Client: Which surface of the target does this nanobody cover? The target is a PDZ domain-containing protein from Oceanobacillus, and the binder is a single-domain antibody.
Target sequence: MGIVHSSAKGNIGTEVLQVKESSTADTAEIKPNDIILEMDGDKITGYEAFELTLNKRAVHSYVHLIILRKNKRISVNCMVDNYPETY
Starting nanobody sequence: QVQLQESGGGLVQPGGSLRLSCAASGRTFSISLMGWFRQAPGKGREFVASISSSGSFTDYTDSVKGRFTISRDNAKNTMYLQMNNLKPEDTATYYCARIQELDLDDYSVKDAHWGQGTQVTVSS

Here is the predicted structure of the unmutated complex.
């Protein structure tokens, strides 16, 4: 997916810190400071939950994300890619 | 360029059913968040339903829950809205939309492409 992320406070989501240019997250217009709350209906409590949930998905499939941006919940689709987790 | 064409609208009596279709051109349908919106005369466009690219997530406005079902067939590039137990307040022009982002609190959309609309009239 091409993001650098860290557990948000209170075990409520994972906060996007950076988005790799031209990644599938960049194409989906995911932004720094977004908090990823859900993936395909699964609650994302933090960094490890996001990685475990994402790893269950097929490469090149699409996942539905609910993100928190500026106190608004936003529904978006994003493609799963084979980019390794970095930084 | 995405083109969306709605069909299946018409005149029905209260309690009746209609099935709307939204045929999409281009290759982006299967990867897109899709939705139905409606607009009654003299009113703003309101959200009806949305469906994720795989169909794994659906959302509905409260007034249609239990009566309307959104679905999609990605092989045919077509989205559907099955409308059951129709009421006069469901009378509107119904639009399909390809949506980049949907705000789940106020249902505003970002980078949406809209169809031309199909009329649904529920009248005795």
């Amino acid at each position: 997916m091409g993001i650098v992320h860290s557990s948000a406070k209170g075990n409520i989501g994972t906060e996007v810190l950076q988005v790799k240019e031209s990644s599938t997250a960049d194409t989906a217009e995911i932004k720094p400071n977004d908090i990823i709350l859900e993936m395909d209906g699964d609650k994302i409590t933090g960094y490890e939950a996001f990685e475990l949930t994402l790893n269950k998905r097929a490469v090149h499939s699409y996942v539905h994300l609910i993100i928190l941006r500026k106190n608004k919940r936003i529904s978006v689709n994003c493609m799963v890619d084979n980019y390794p987790e970095t930084y | 360029q995405v083109q969306l064409q709605e069909s299946g609208g018409g005149l029905v009596q209260p309690g009746g059913s209609l099935r709307l279709s939204c045929a999409a051109s281009g290759r982006t349908f299967s990867i897109s968040l899709m939705g139905w919106f409606r607009q009654a005369p003299g009113k703003g466009r309101e959200f009806v339903a949305s469906i994720s690219s795989s169909g794994s997530f659906t959302d509905y406005t409260d007034s249609v829950k239990g009566r309307f079902t959104i679905s999609r067939d990605n092989a045919k590039n077509t989205m559907y809205l099955q409308m059951n137990n129709l009421k006069p307040e469901d009378t509107a022009t119904y639009y399909c939309a390809r949506i980049q982002e949907l705000d789940l609190d106020d249902y505003s959309v970002k980078d949406a492409h809209w169809g031309q609309g199909t009329q649904v009239t529920v009248s005795s």

Consultant: It covers one continuous patch, numbered here by simple position along each chain. The target's strands supply most of it: Y62, H64 and I66 on one side, and R69 through the K72–N77 stretch on the other. T27 and A28 from a helix, E29 to K31 from a loop, and D40 complete the edge. The patch mixes greasy spots with a strong positive cluster at R69, K72 and R73. CDR3 does most of the work: the binder's L102 and L104 pair backbone to backbone with the target's S75 and R73, E101 forms a salt bridge with R69, and K110 forms one with E29. CDR2 places F57 on H64 and I66, while CDR1 rests I31 on Y62 and L33 on S75. All of this, like every effect on binding discussed below, comes from a computer model's predictions and not from a laboratory measurement.

Client: Start with I31L in CDR1 together with S56N in CDR2. Does the double variant gain or lose affinity for the target?

Consultant: Neither; predicted affinity is about unchanged, so the starting design stays the reference. L31 still rests on the target's Y62, as I31 does. S56 hydrogen-bonds to D40, and N56 has no steady contact in its place, while neighbouring F57 shifts from I66 towards D40 and G41. Leucine and isoleucine are alike in size and greasiness, which probably explains why position 31 takes the swap quietly.

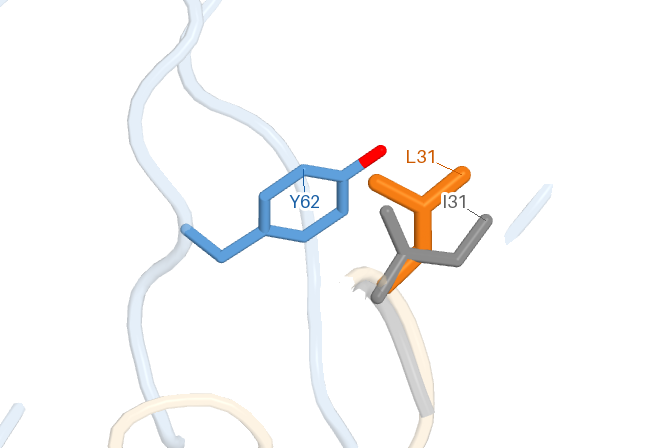
The I31L mutation beside the target's Y62, with the old side chain in gray, the new one in orange and the target in blue. Only one of the repeated predictions is pictured each time, with dashes for its possible hydrogen bonds; the discussion ignores those that don't recur across predictions.

Client: Next step: Q100L, near the start of CDR3. Does it raise, lower or preserve binding?

Consultant: It raises it, by prediction, and Q100L joins the reference. Q100 makes only marginal contact with the target's T27, A28, E29, S75 and V76. L100 settles more firmly against E29. A greasy side chain loses less than a polar glutamine when it is covered, which is a likely reason for the gain. Because the mutation is made alone, the improvement belongs to it.

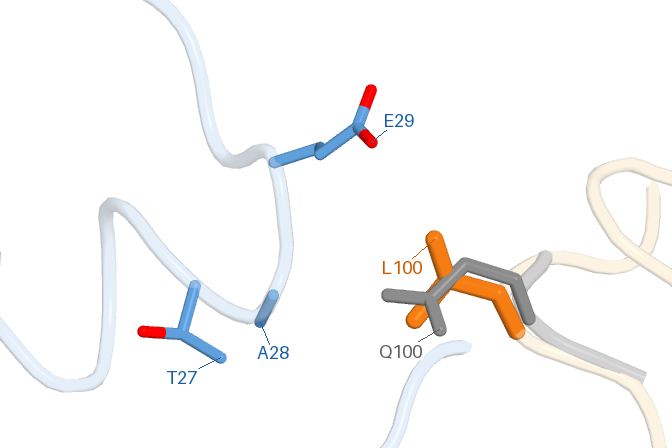
The Q100L mutation near the target's T27, A28 and E29.

Client: I'm thinking about S53K in CDR2 with L100F in CDR3. Worth it?

Consultant: Probably not; binding is predicted to fall sharply, and the reference keeps S53 and L100. In the reference, S53 only grazes the target's Y62 and N77, while L100 lies against E29. The model gives no dependable placement for K53 or F100, so their new contacts can't be read. Both replacements are much bulkier than what they replace, which may be the trouble, but the pair doesn't show which one matters more.

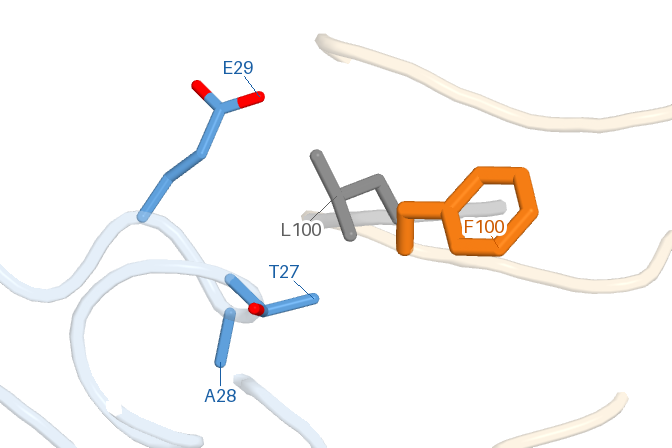
The L100F mutation near the target's T27, A28 and E29.

Client: Does the pair F57I, in CDR2, and L104I, in CDR3, favour binding or disfavour it?

Consultant: It disfavours it, according to the model, so both original residues stay. F57 lies on the target's H64 and I66. L104 covers I66, R73 and S75 and also pairs with R73 through its backbone. The variant's own pose is too uncertain to say which of these contacts survive. Isoleucine stays greasy but lacks phenylalanine's broad aromatic ring, a plausible cost at 57. The share due to L104I remains open.

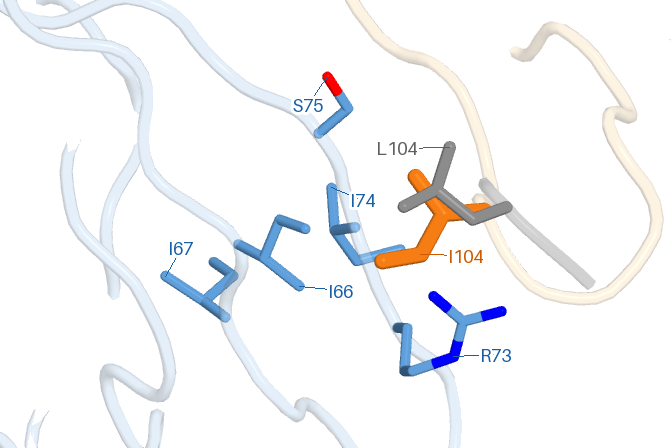
The L104I mutation, laid onto the earlier design's pose, near the target's I66, I67, R73, I74 and S75.

Client: Can E101Q plus L102G, side by side in CDR3, be regarded as beneficial for engagement of the target?

Consultant: No, the pair is predicted to be detrimental, and the reference is unchanged. E101 forms a salt bridge with the target's R69 and lies against I74 and V76; L102 pairs with S75 through its backbone. Where Q101 and G102 end up is unclear. Glycine has no side chain and makes a loop more flexible, so L102G may be part of the problem, but this step can't separate the two mutations.

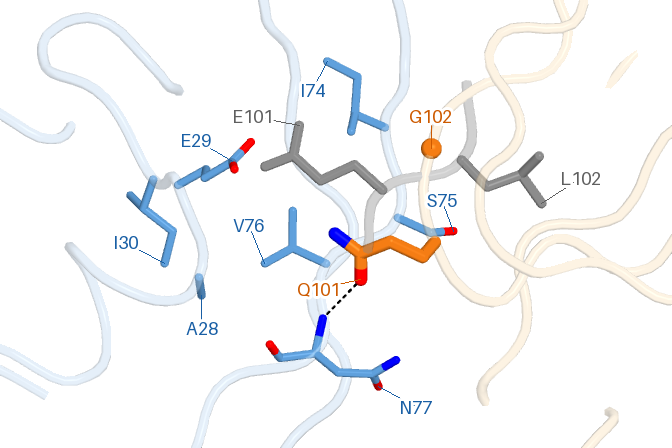
The E101Q and L102G mutations near the target's A28, E29, I30, I74, S75, V76 and N77.

Client: Take this statement: S53G with L104I would impair recognition of the target. True?

Consultant: True, on the model's reckoning; recognition would be badly impaired, and neither mutation is kept. S53 makes slight contact with Y62 and N77, while L104 lies on I66, R73 and S75 and holds its backbone pairing with R73. The variant has no trustworthy pose to compare. Glycine could loosen CDR2, though that is only a guess. L104I has now appeared in two unfavourable pairs, without ever being tested by itself.

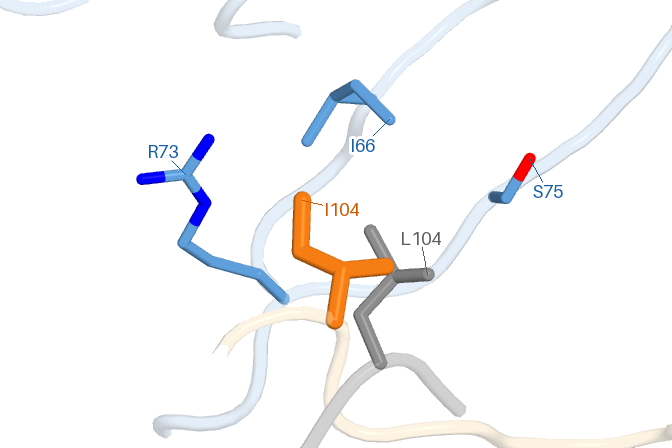
The L104I mutation near the target's I66, R73 and S75.

Client: Now S52K in CDR2 and K110R late in CDR3. Does this variant gain or lose affinity?

Consultant: It loses affinity, and by a wide margin in the prediction; the reference stands. S52 sits against the target's H64. K110 forms a salt bridge with E29, though it also lies near the like-charged R69. The new side chains can't be placed reliably. K110R keeps the positive charge, whereas S52K puts a long, charged chain where a small one sits, so S52K is the likelier culprit, not a proven one.

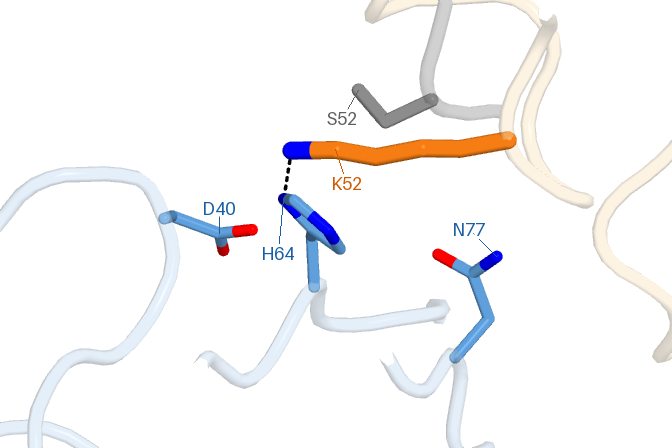
The S52K mutation near the target's D40, H64 and N77.

Client: Consider F57R alone. Does it raise, lower or preserve binding to the target?

Consultant: It lowers it, in the model's view, so F57 remains. F57 covers H64 and I66. R57 still touches H64 but gives up I66, and its positive charge comes close to the target's R73. L104 also loses its hold on I66. Swapping a greasy ring for a charge that meets another of the same sign is a reasonable explanation, and here no second mutation blurs the picture.

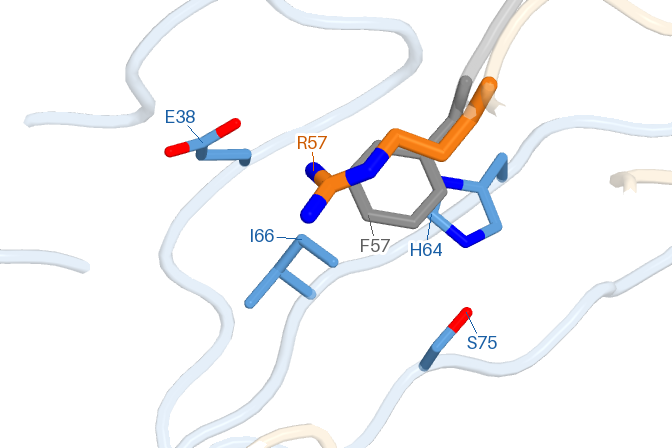
The F57R mutation near the target's E38, H64, I66 and S75.

Client: I'm thinking about I31T in CDR1 with D103R in CDR3. Worth it?

Consultant: Probably, yes. A gain in binding is predicted, and both mutations enter the reference. T31 stays on Y62. D103 had a salt bridge with the target's K72 and also touched I74; R103 still lies along K72, now with like charges close together. L100 picks up A28, but L104 loses I66, D105 loses a hydrogen bond to the backbone of R73, and D106 loses its salt bridge with K72. These contacts don't explain the gain, and the pair leaves its source open.

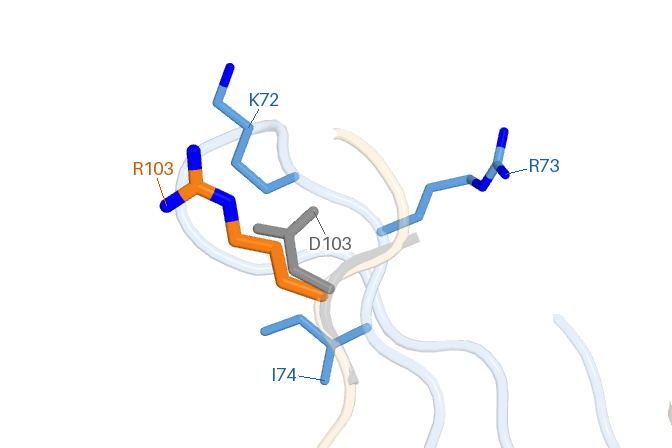
The D103R mutation near the target's K72, R73 and I74.

Client: With that new reference, try F57R again. Does it favour binding or disfavour it?

Consultant: It disfavours it, this time with a large predicted drop, and F57 stays. F57 still covers H64 and I66 in the updated design, and no dependable pose shows what R57 would do instead. The likely reason is again the loss of a greasy ring in exchange for a charge. The same mutation is unfavourable in two different backgrounds, which strengthens the case for F57.

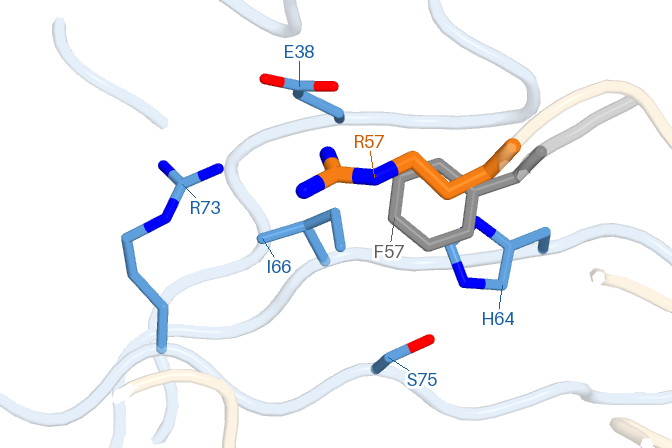
The F57R mutation in the updated design, near the target's E38, H64, I66, R73 and S75.

Client: Can L100S be regarded as beneficial for engagement of the target?

Consultant: No, it is predicted to be strongly detrimental, so L100 is retained. L100 rests on the target's A28 and E29. S100 can't be placed with confidence, but serine is smaller and polar, so it probably can't cover that spot as leucine does. This is a single mutation, and it agrees with the earlier gain from Q100L.

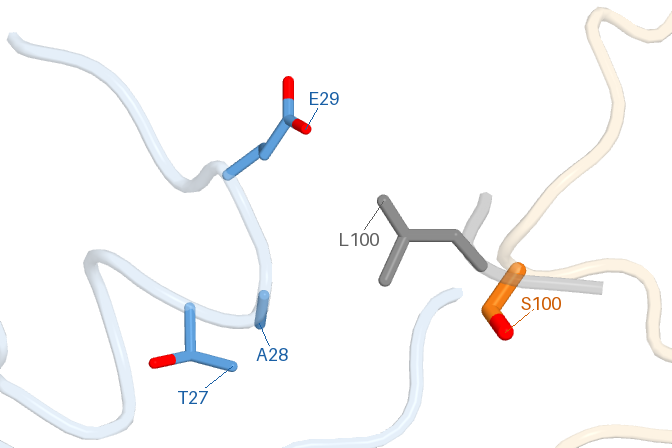
The L100S mutation, laid onto the earlier design's pose, near the target's T27, A28 and E29.

Client: Another statement: F57L with K110I would impair recognition of the target. True?

Consultant: True; the model expects recognition to be heavily impaired, and the reference doesn't move. F57 covers H64 and I66, and K110 holds its salt bridge with E29. The variant's contacts are unresolved. Isoleucine has no charge to offer E29, which probably hurts, while F57L keeps a greasy side chain but loses the ring. How the loss divides between them is unknown.

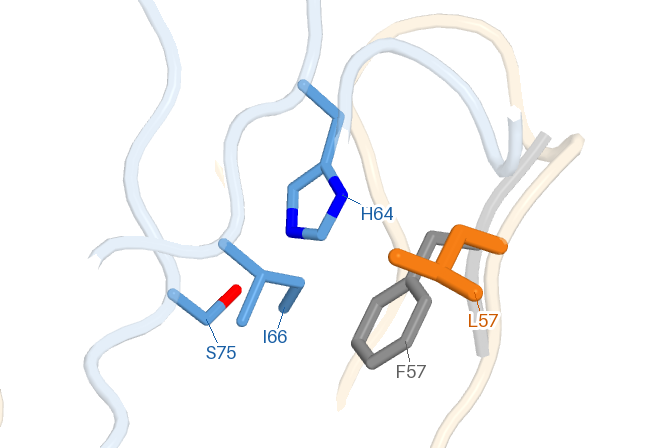
The F57L mutation, laid onto the earlier design's pose, near the target's H64, I66 and S75.

Client: Then E101T in CDR3, by itself. Does it gain or lose affinity for the target?

Consultant: It loses affinity, with a large predicted fall, and E101 stays in the reference. E101 reaches R69 with a salt bridge and lies against I74 and V76. The pose of T101 is too doubtful to interpret. Threonine is both shorter and uncharged, so it likely can't reach the same partners. The loss belongs to this mutation alone.

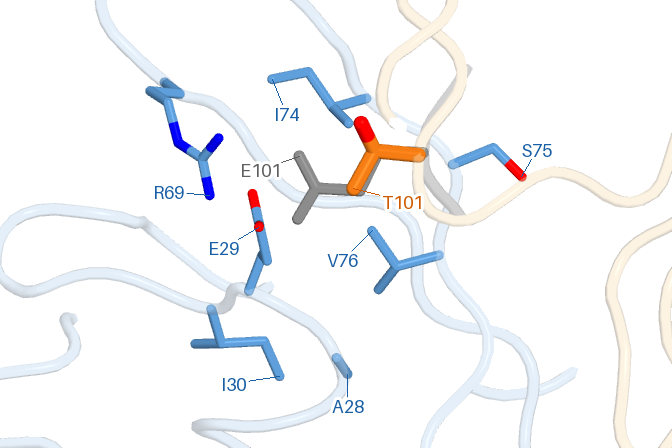
The E101T mutation near the target's A28, E29, I30, R69, I74, S75 and V76.

Client: S56Y in CDR2 with L100F in CDR3: does the pair raise, lower or preserve binding?

Consultant: It lowers it a great deal, by prediction, so neither is adopted. S56 now has only fleeting contact with D40 and H64, while L100 rests on A28 and E29. No reliable pose shows where the two aromatic side chains go. Both add considerable bulk, a possible cause. L100F has now failed to help in two pairs, each time with a different partner, but it hasn't been isolated.

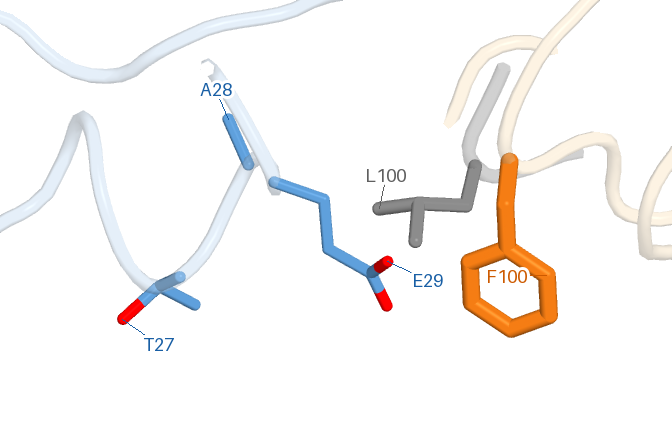
The L100F mutation in the updated design, near the target's T27, A28 and E29.

Client: I'm thinking about L33S in CDR1 and L100W in CDR3. Worth it?

Consultant: Probably not; binding is expected to drop steeply, and both leucines remain. L33 lies on the target's S75, and L100 on A28 and E29. The replacements have no settled placement. Serine gives up leucine's greasy surface, and tryptophan is far larger than leucine, so either could be to blame.

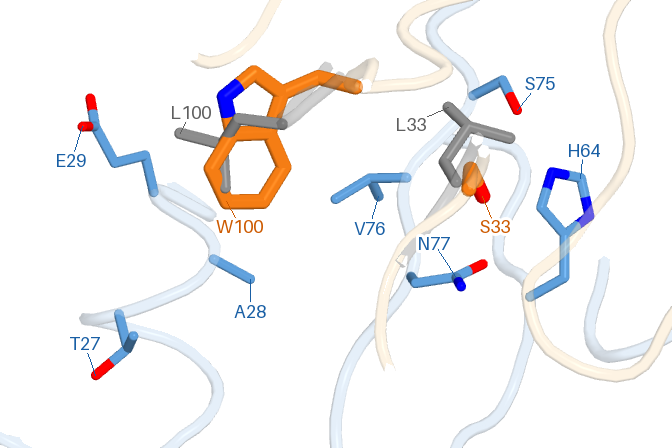
The L33S and L100W mutations, laid onto the earlier design's pose, near the target's T27, A28, E29, H64, S75, V76 and N77.

Client: Does E101Q with D111G, both in CDR3, favour binding or disfavour it?

Consultant: It favours it, the model predicts, and both mutations enter the reference. E101 had a salt bridge with R69. Q101 instead hydrogen-bonds to R69 and to the backbone of A28 and E29, and it keeps its contact with I74 and V76. D111 placed a negative charge near the target's E29; G111 has no steady contact. Relief of that repulsion may help, alongside the new hydrogen bonds, but the shares can't be separated.

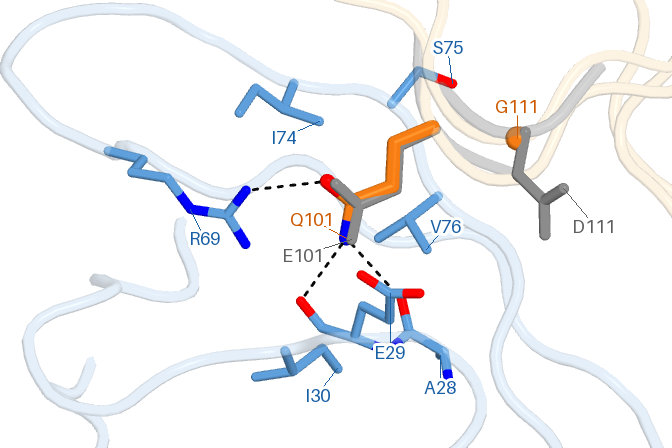
The E101Q and D111G mutations near the target's A28, E29, I30, R69, I74, S75 and V76.

Client: Which design comes out best overall?

Consultant: The one that now stands as the reference, carrying I31T, Q100L, E101Q, D103R and D111G. It is predicted to bind far better than the starting design, though its modelled interface is only moderately certain and real binding is untested.
Final nanobody sequence: QVQLQESGGGLVQPGGSLRLSCAASGRTFSTSLMGWFRQAPGKGREFVASISSSGSFTDYTDSVKGRFTISRDNAKNTMYLQMNNLKPEDTATYYCARILQLRLDDYSVKGAHWGQGTQVTVSS

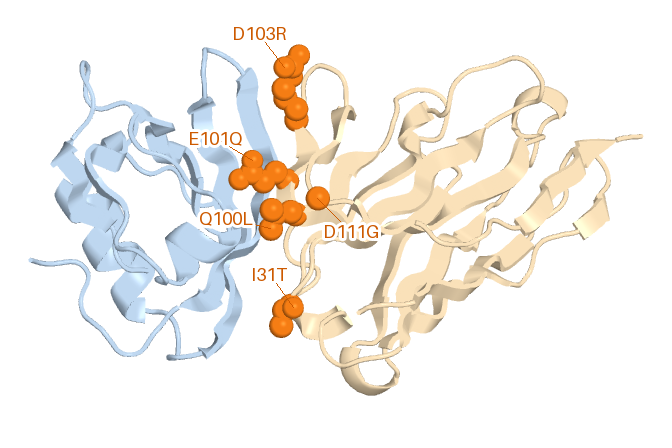
The whole final complex, with the target in pale blue, the binder in pale orange and the side chains that differ from the start as orange spheres.

Client: So what does this target want from a binder?

Consultant: The predictions favour a greasy, medium-sized side chain at 100, against A28 and E29: leucine beats glutamine and serine in single changes, while phenylalanine and tryptophan appear only in losing pairs. At 57 they favour phenylalanine on H64 and I66. Arginine is unfavourable there twice, and isoleucine and leucine do poorly in pairs.

Position 101 needs reach and hydrogen-bonding ability towards R69 and the A28–E29 backbone. Threonine fails alone; glutamine does well beside D111G but not beside L102G, so its partner matters. Keeping L102 and L104, which pair with S75 and R73, looks prudent, as does keeping L33 on S75, small S52 by H64, and positive K110 opposite E29. The evidence for all of these comes from combined mutations.

Position 31 looks tolerant, since isoleucine, leucine and threonine all rest on Y62. Near E29, avoiding a negative charge such as D111 seems sensible. R103 belongs to a favourable pair despite lying near K72, so it is better treated as an unexplained result than as a rule about charge.